User: The target is the DUF1883 domain-containing protein, and the binder is a nanobody. Both are numbered sequentially along the chains given here.
Target sequence: MEYSYSKMNLKKGDIVEVNLEKQANVILLDHINYVKFKNQRNYDYYGGFAKKNPCRMRVPNTGTWYLVVNQDGNSGIVNFSINTIQN
Starting nanobody: QVQLQESGGGLVQAGGSLRLSCAASGRTFRIYSMGWFRQAPGKEREFVAAIGWFTGKTNYADSVKGRFTISRDNAKNTVYLQMNSLKPEDTAVYYCAAELAGNDDGEYPYWGQGTQVTVSS

This is the structural model for those sequences.
């Protein structure tokens, strides 16, 4: 499985804004669910296929979060940039 | 919840091909995986293929490996089953099923109504 990721410390209510080079899946996982993701276990996540660019996600809880970006249907790296908007 | 709509079933001659589609919709919609099952007359429903929604990781029943290909289009919330080299024993009602994120029991709580595939010799 091929993907890009970014680990961040975020606070409840922060907005993660992601600018994508091309359409991609963009999901946000807390630490526990990122471990499940890596171990090929069923995991929970926020986000999905980004229909808008930039895409925005509200952080539901303070803690360590992982933003994962994956090209839909194909292998490949999708370049992206992240802004965090503190709320 | 999640609603699943299959399409693409029909009558096809042995050796032929058919492509099934399953469109997913719903109010709150986080899919972990989607799959296809089939049930022939007088038999139990059996697993055919599954795909991880984000990862694209595939699984196939031994009876269809090399002949069937599962794929998905996350933009359209749709999964496909390309069925090649069809045999009379592939005749069945094909069901689309979905496993939701955060549900660690390996179950498929959501099912479509099914689409008939008939392969004539």
């Amino acid at each position: 499985m091929e993907y890009s990721y970014s680990k961040m410390n975020l606070k409840k209510g922060d907005i993660v804004e992601v600018n994508l080079e091309k359409q991609a899946n963009v999901i946000l996982l807390d630490h526990i669910n990122y471990v499940k993701f890596k171990n090929q276990r069923n995991y929970d996540y926020y986000g999905g296929f980004a229909k808008k660019n930039p895409c925005r996600m509200r952080v539901p809880n303070t803690g360590t979060w992982y933003l994962v970006v994956n090209q839909d249907g194909n292998s490949g790296i999708v370049n992206f940039s992240i802004n965090t908007i503190q709320n | 919840q999640v609603q699943l709509q299959e399409s693409g079933g029909g009558l096809v001659q042995a050796g032929g091909s058919l492509r099934l589609s399953c469109a997913a919709s719903g109010r709150t919609f986080r899919i972990y995986s989607m799959g296809w099952f089939r049930q022939a007359p007088g038999k139990e429903r059996e697993f055919v293929a599954a795909i991880g929604w984000f990862t694209g990781k595939t699984n196939y029943a031994d009876s269809v490996k090399g002949r069937f290909t599962i794929s998905r289009d996350n933009a359209k919330n749709t999964v496909y089953l390309q069925m090649n080299s069809l045999k009379p024993e592939d005749t069945a009602v094909y069901y689309c099923a979905a496993e939701l994120a955060g549900n660690d029991d390996g179950e498929y709580p959501y099912w479509g109504q099914g689409t008939q595939v008939t392969v004539s010799s």

Expert: Every structure and every outcome we discuss comes from a computer model; none of it has been measured in an assay.

User: The first mutant carries N103Q, in CDR3. What happens?

Expert: Computed binding goes down sharply. In the baseline, N103 makes a hydrogen bond through its own backbone to the target's N42. With Q103 the model no longer settles on a trustworthy placement. The side chain isn't what makes that bond, so the contacts don't explain the size of the drop; perhaps the longer glutamine disturbs the loop. The baseline stays as it was.

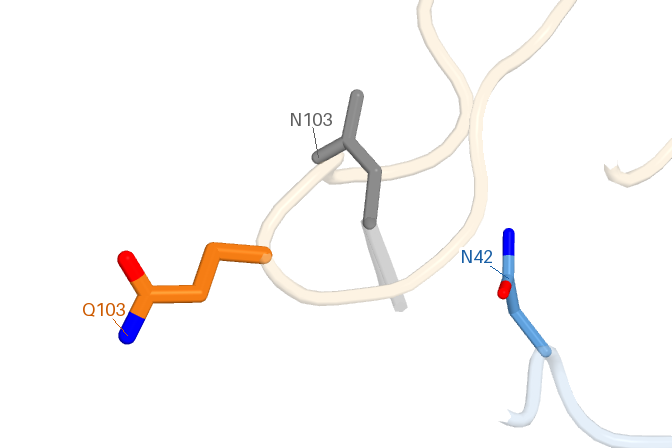
N103Q beside the target's N42, laid onto the earlier pose, with the old side chain in gray, the new one in orange and the target in blue. Each close-up shows one of several predicted models, with close polar atoms joined by dashes; the description keeps to bonds found in a majority of the models.

User: Next is A101S, also in CDR3. How does it compare with the same baseline?

Expert: It comes out far behind in the prediction. A101 rests against the target's Y45, a small nonpolar contact with an aromatic residue. S101 is nearly the same size but polar, and the mutant has no dependable predicted pose. Swapping a methyl group for a hydroxyl may suit Y45 less well, though that seems a thin reason for so large a loss. A101 stays.

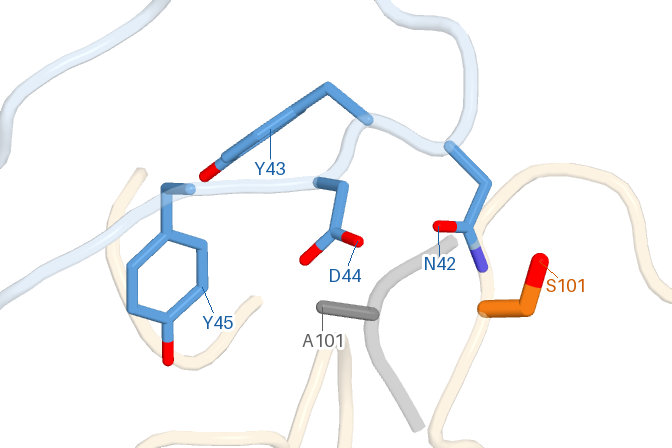
A101S, laid onto the earlier pose, with the target's N42, Y43, D44 and Y45.

User: What does G102W do, one position along?

Expert: The calculation strongly disfavors it. G102 uses its backbone to hydrogen-bond with the target's N42 and with the backbone of Y43. Tryptophan puts the largest natural side chain where there was none, and the predicted placement falls apart. The likely reason is bulk: a loop lying this close to the target may have no room for it. G102 is kept.

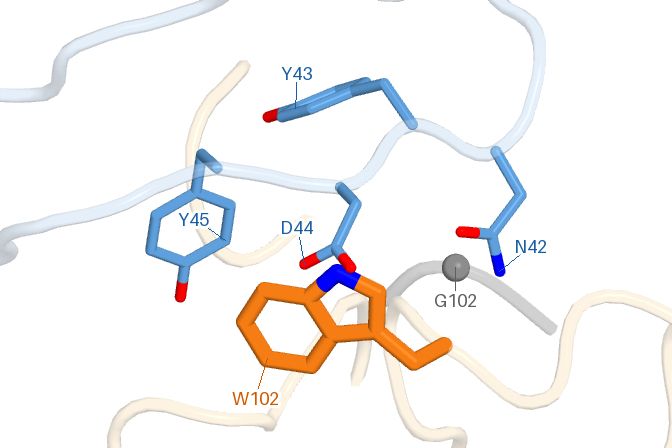
G102W, laid onto the earlier pose, with the target's N42, Y43, D44 and Y45.

User: Now D104R, still in CDR3. Does reversing that charge matter?

Expert: Yes, it is predicted to strengthen binding, so the baseline now carries R104. That is surprising, because D104 forms a salt bridge with the target's R41 and the edit gives it up. R104 itself only grazes N42. Meanwhile the neighboring D105 gains a hydrogen bond from its side chain to N42's backbone, which may repay part of the loss. The contacts don't fully account for the gain.

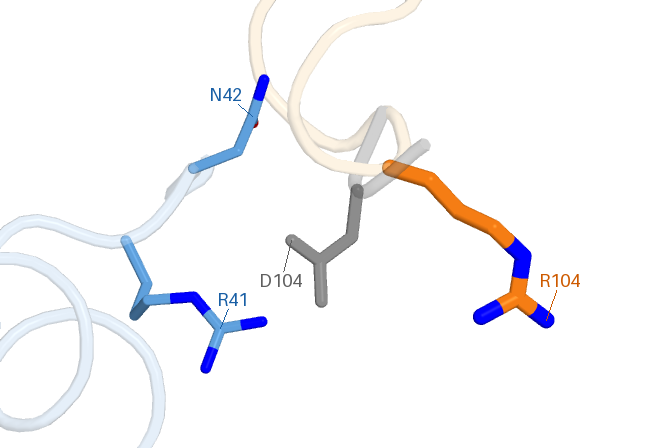
D104R with the target's R41 and N42.

User: On that new baseline, what does G56R in CDR2 do?

Expert: Computed binding is essentially unchanged. G56 has no steady contact with the target, whereas R56 hydrogen-bonds to the backbone of the target's G73 and N74 and lies against N74. Elsewhere, the binder's Y32 gains a hydrogen bond to Q40's backbone, and F54 shifts, gaining Y45 and G48 but losing F37, V68 and N70. The gains and losses probably offset each other. With no clear advantage, G56R isn't carried forward.

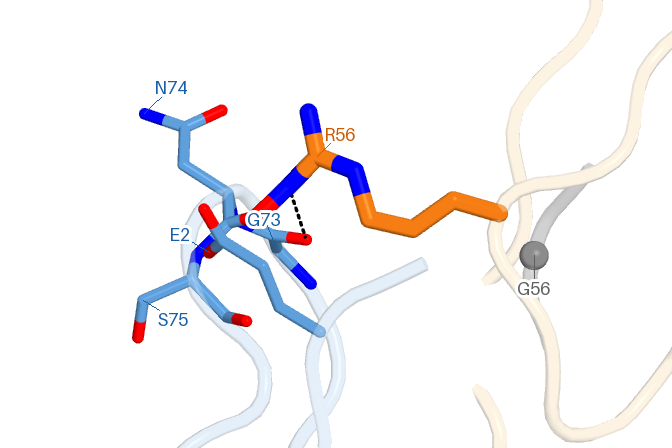
G56R with the target's E2, G73, N74 and S75.

User: The next mutant combines T55F in CDR2 with E99R and A101G in CDR3. How does it fare?

Expert: It falls a long way behind the baseline in the prediction. Before the edits, T55 touches the target's M1, E99 hydrogen-bonds to N42 and A101 sits against Y45. Afterward, none of the three has a reliable predicted position. E99R reverses a charge and A101G removes a small nonpolar contact, so either could hurt, but nothing here separates them from T55F. The baseline is unchanged.

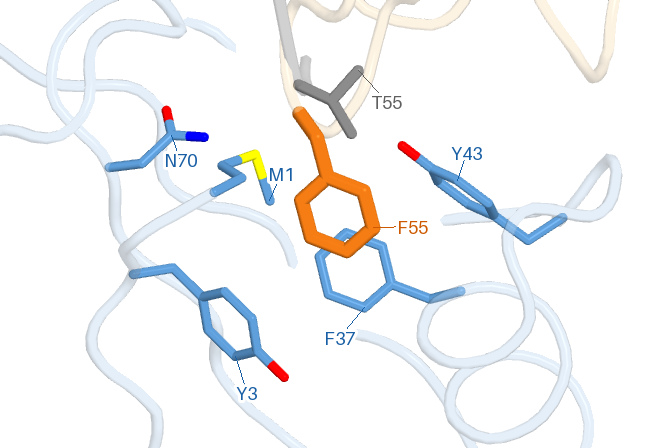
T55F, laid onto the earlier pose, with the target's M1, Y3, F37, Y43 and N70.

User: What about Y32K, in CDR1?

Expert: It is predicted to weaken binding severely. Y32 covers the target's R41, N42 and Y43. K32 brings a positive charge next to R41, which is also positive, and the model can't place the mutant with confidence. Repulsion between like charges is a reasonable inference. Y32 remains.

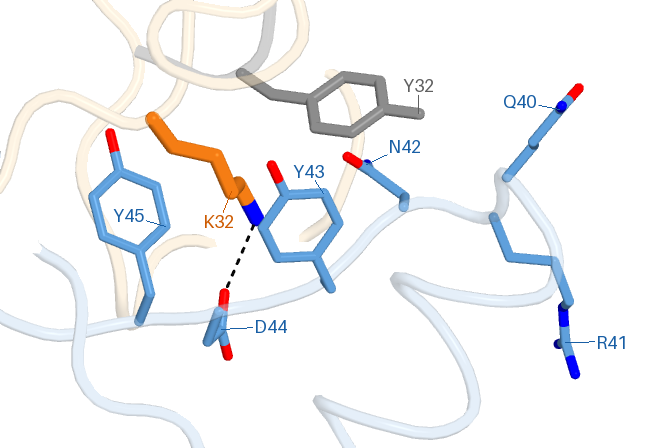
Y32K with the target's Q40, R41, N42, Y43, D44 and Y45.

User: Then three CDR3 edits together: L100N, G102V and R104T.

Expert: The calculation rejects this mutant by a wide margin. L100 and G102 both hold the target's N42 through backbone hydrogen bonds, and G102 also pairs with Y43's backbone; R104 has only slight contact with N42. All of this becomes uncertain. V102 adds bulk at a glycine, a plausible problem, but the three edits can't be told apart. None is kept.

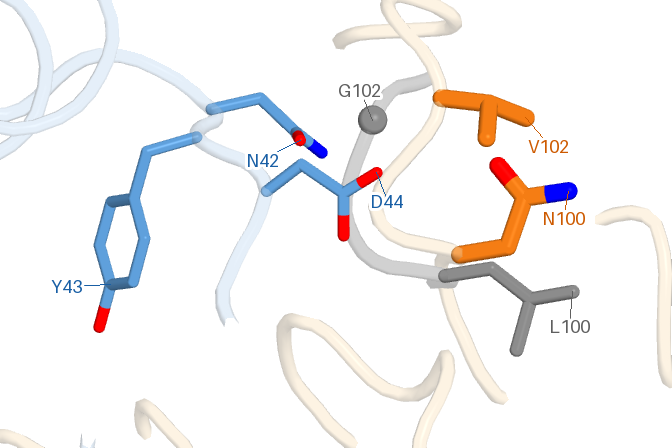
L100N and G102V, laid onto the earlier pose, with the target's N42, Y43 and D44.

User: Try S33N in CDR1, T55F in CDR2 and P109G in CDR3.

Expert: Computed binding drops heavily. Of the three original residues, only T55 has a steady contact, with the target's M1; S33 and P109 have none. Direct contacts therefore say little about the failure. Replacing proline with glycine usually makes a chain more flexible, which could unsettle CDR3, but that is only one candidate among three. The baseline stands.

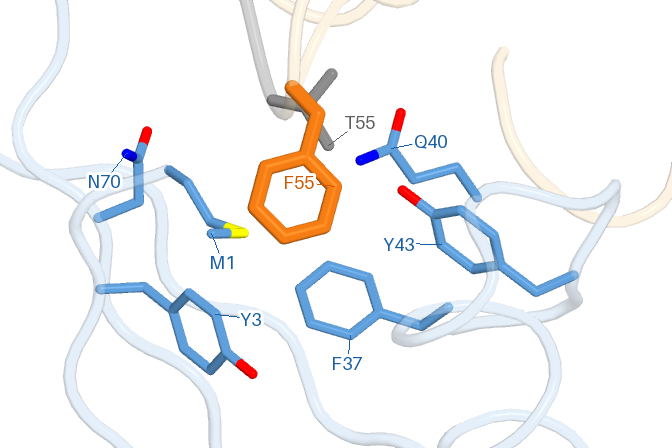
T55F with the target's M1, Y3, F37, Q40, Y43 and N70.

User: Here is another trio: Y32W in CDR1, with A101L and D105E in CDR3.

Expert: This one also lands far behind in the prediction. Y32 spans the target's R41, N42 and Y43, A101 meets Y45, and D105 hydrogen-bonds to N42's backbone. The edits keep the general character of each residue, aromatic, nonpolar and acidic, but every new side chain is larger. Crowding may be the trouble, with no way to say at which position. The old residues stay.

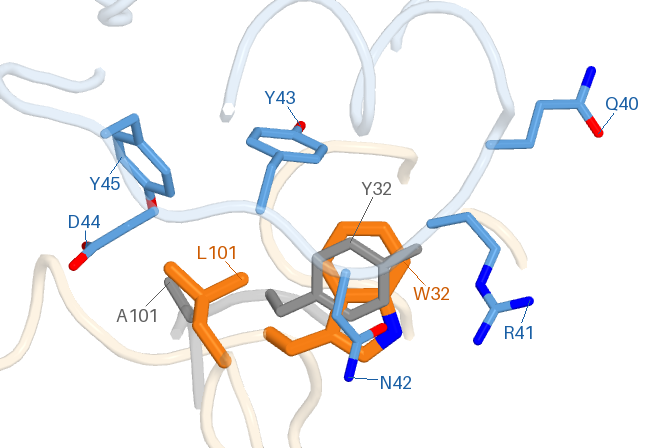
Y32W and A101L with the target's Q40, R41, N42, Y43, D44 and Y45.

User: And Y32S by itself?

Expert: It is strongly disfavored by the calculation. The tyrosine's contacts with the target's R41, N42 and Y43 give way to a pose the model can't pin down. Serine is polar but very short, so it probably reaches too little of that surface to make up for what is removed. Y32 is retained.

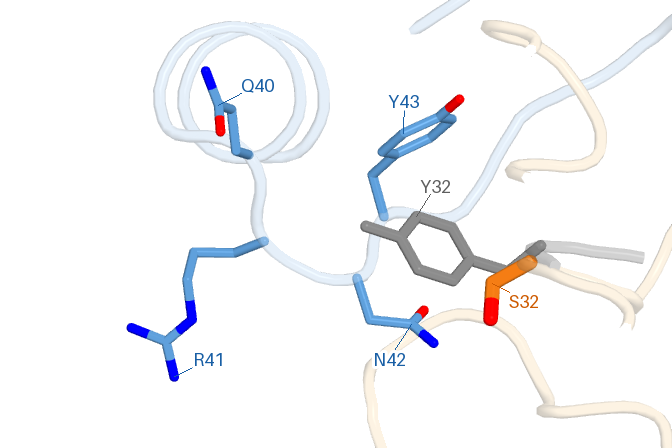
Y32S, laid onto the earlier pose, with the target's Q40, R41, N42 and Y43.

User: Suppose Y32S is joined by W53Y in CDR2 and G102N in CDR3.

Expert: The predicted loss is again large. Y32S alone is already enough to cause a failure like this, so the trio says little about the other two. W53 makes only faint contact with the target's Y45, while G102 has its backbone bonds to N42 and Y43. Neither W53Y nor G102N can be judged separately, and the baseline doesn't move.

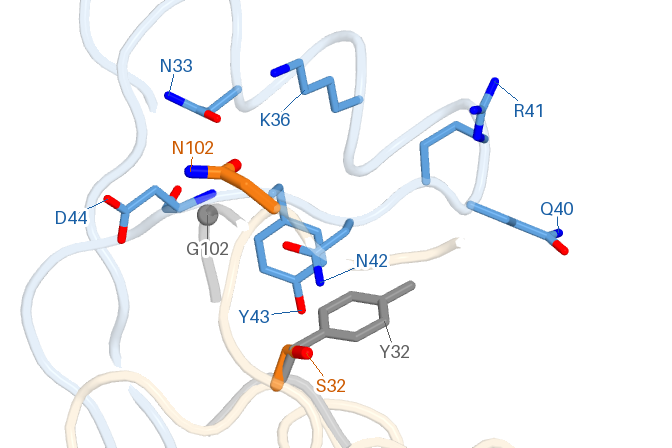
Y32S and G102N, laid onto the earlier pose, with the target's N33, K36, Q40, R41, N42, Y43 and D44.

User: Next come R30G and Y32N, both in CDR1, with G102F in CDR3.

Expert: Binding is predicted to weaken greatly. R30 forms a salt bridge with the target's D44, and also reaches Y45's backbone and side chain. Glycine can do none of that, and F102 places a bulky ring at the tight glycine position. Either change could be costly, but the mutant doesn't show which one matters, or whether Y32N does any harm. All three are dropped.

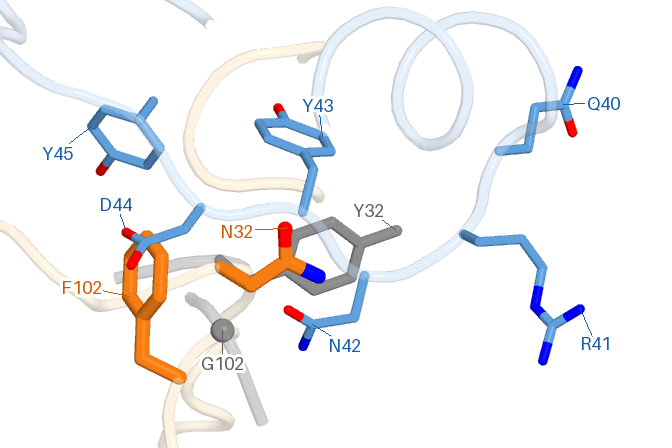
Y32N and G102F, laid onto the earlier pose, with the target's Q40, R41, N42, Y43, D44 and Y45.

User: Now Y32N in CDR1, T55F in CDR2 and A101S in CDR3, together.

Expert: This mutant comes out ahead in the prediction, and all three edits enter the baseline. N32 gives up the contact with the target's R41 but hydrogen-bonds to N42 and to Y43's backbone. F55 reaches M1, Y3 and F37, where T55 touched only M1. S101 hydrogen-bonds to Y43's backbone and lies against D44. More polar bonding and more aromatic contact probably both help, though the credit can't be divided. A101S failed alone in the earlier setting, so its effect seems to depend on its surroundings.

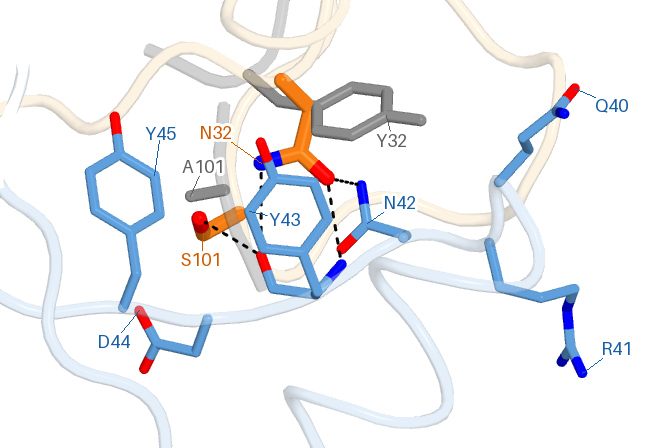
Y32N and A101S with the target's Q40, R41, N42, Y43, D44 and Y45.

User: From this baseline, what does S101A do, putting the alanine back?

Expert: Computed binding goes down, plainly but not drastically. A101 touches the target's D44 and Y45 but can't make the side-chain hydrogen bond that S101 makes to Y43's backbone. Losing that bond is the likely cost. So serine is preferred here once N32 and F55 are present, and S101 stays.

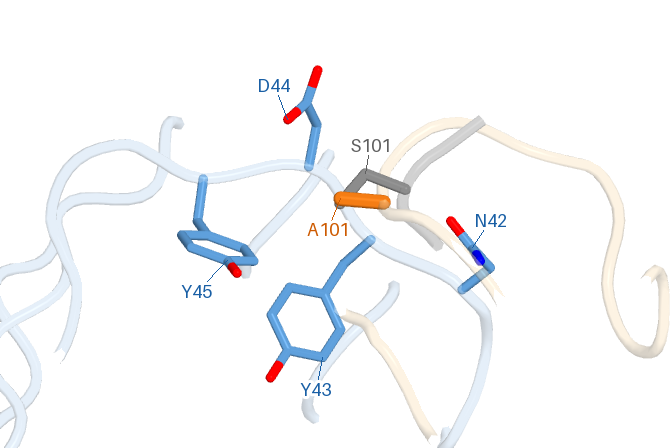
S101A with the target's N42, Y43, D44 and Y45.

User: And N32R?

Expert: It is predicted to weaken binding by a large amount. N32's hydrogen bonds to the target's N42 and Y43 are no longer reliably modelled. Arginine could form hydrogen bonds too, but it is larger and positively charged, close to the target's R41. Lysine failed at this position as well, which fits a charge problem. N32 is kept.

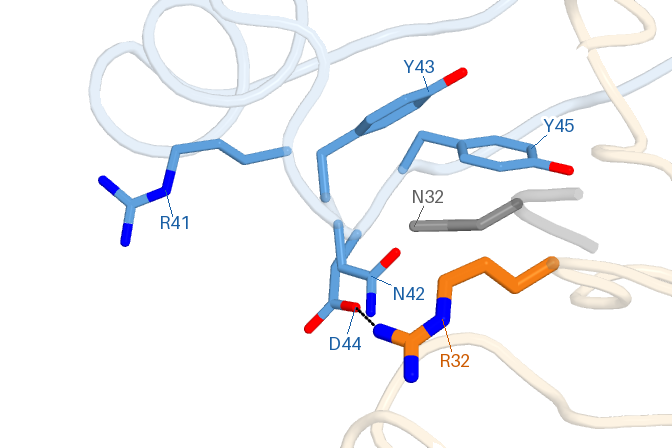
N32R with the target's R41, N42, Y43, D44 and Y45.

User: What if position 32 is uncharged but greasy, as in N32M?

Expert: That is heavily disfavored by the calculation too. Methionine has no charge to repel R41, but it can't replace the side-chain hydrogen bonds that N32 makes to the target's N42 and to Y43's backbone. That missing polarity is the probable reason the pose is lost. The baseline keeps N32.

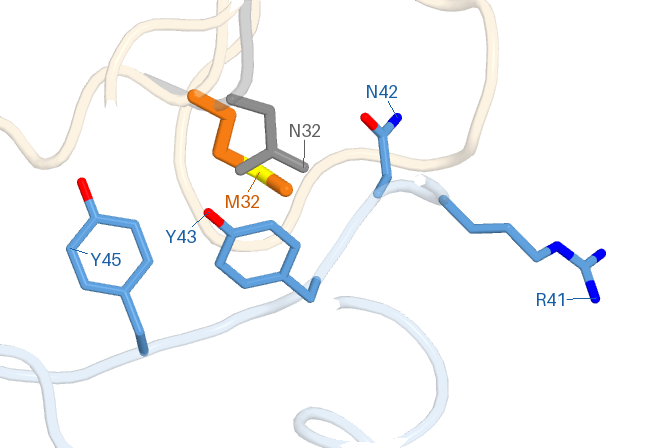
N32M with the target's R41, N42, Y43 and Y45.

User: Next, N32R is combined with F54Y and F55D, both in CDR2.

Expert: The mutant ends up far behind in the prediction. N32R alone is enough to produce such a result, so the CDR2 edits can't be judged on their own. F54 lies against the target's N25, I27, Y45 and G48, and F55 against M1, Y3 and F37. A charged aspartate looks ill suited to that second, largely nonpolar group, but this remains an inference. Nothing is carried forward.

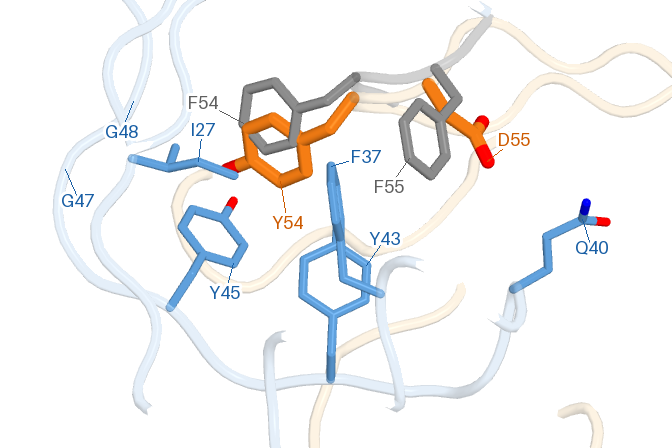
F54Y and F55D, laid onto the earlier pose, with the target's I27, F37, Q40, Y43, Y45, G47 and G48.

User: And R30N in CDR1, F54W in CDR2 and L100F in CDR3?

Expert: Computed binding falls steeply. R30N removes the positive charge that pairs with the target's D44. F54W enlarges a ring that already fits among N25, I27, Y45 and G48, and L100F changes a residue whose backbone bonds to N42. The lost salt bridge is a fair suspect, but the edits weren't separated. The baseline remains in place.

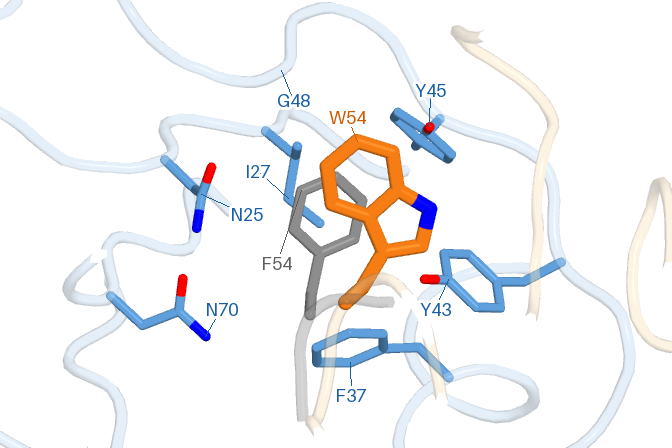
F54W, laid onto the earlier pose, with the target's N25, I27, F37, Y43, Y45, G48 and N70.

User: Which design is the overall best, then?

Expert: It is the baseline carrying D104R, Y32N, T55F and A101S. It is predicted to bind much better than the starting nanobody, though the model is only moderately confident in its interface.
Final nanobody: QVQLQESGGGLVQAGGSLRLSCAASGRTFRINSMGWFRQAPGKEREFVAAIGWFFGKTNYADSVKGRFTISRDNAKNTVYLQMNSLKPEDTAVYYCAAELSGNRDGEYPYWGQGTQVTVSS

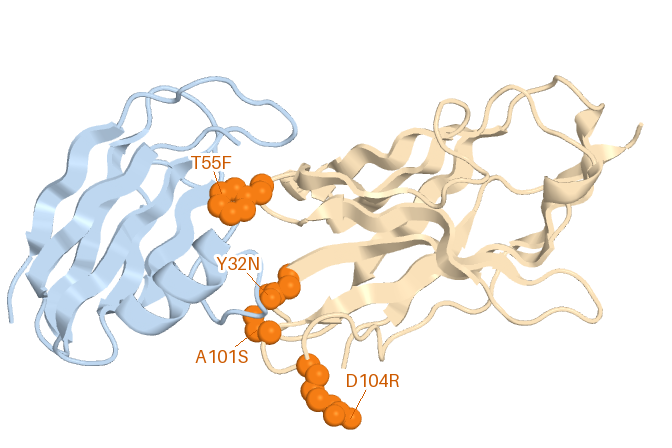
The whole final complex, with the target in pale blue, the binder in pale orange and the changed side chains as orange spheres.

User: So what does this target want from a binder?

Expert: The predictions favor a polar CDR1 and CDR3 around the target's R41 to Y45, and an aromatic CDR2 beside them.

At position 32, they favor a mid-sized, uncharged side chain that can hydrogen-bond to N42 and Y43. Asparagine does this in the best design; lysine, arginine, serine and methionine each fail alone. R30 supplies a positive charge for D44, and losing it appears only in failed combinations.

In CDR2, F54 sits among N25, I27, Y45 and G48, while F55 covers M1, Y3 and F37. Aromatic side chains look suitable at both, but T55F was never tested alone and failed in two other combinations.

In CDR3, L100, G102 and N103 hold N42 through their backbones, so the loop's shape probably matters most. Keep G102 free of a side chain: tryptophan fails alone, and valine, asparagine and phenylalanine fail in company. Even N103Q is costly. Serine at 101 helps only in the later setting. Acidic D105 pairs with R41, while arginine is favored at 104 for reasons the contacts leave unclear.

In the framework, N74 bonds to N25 and D72 and is worth keeping, though it was never varied. Above all, avoid positive charge at position 32, bulk at 102, and the assumption that an edit will behave the same way in every background.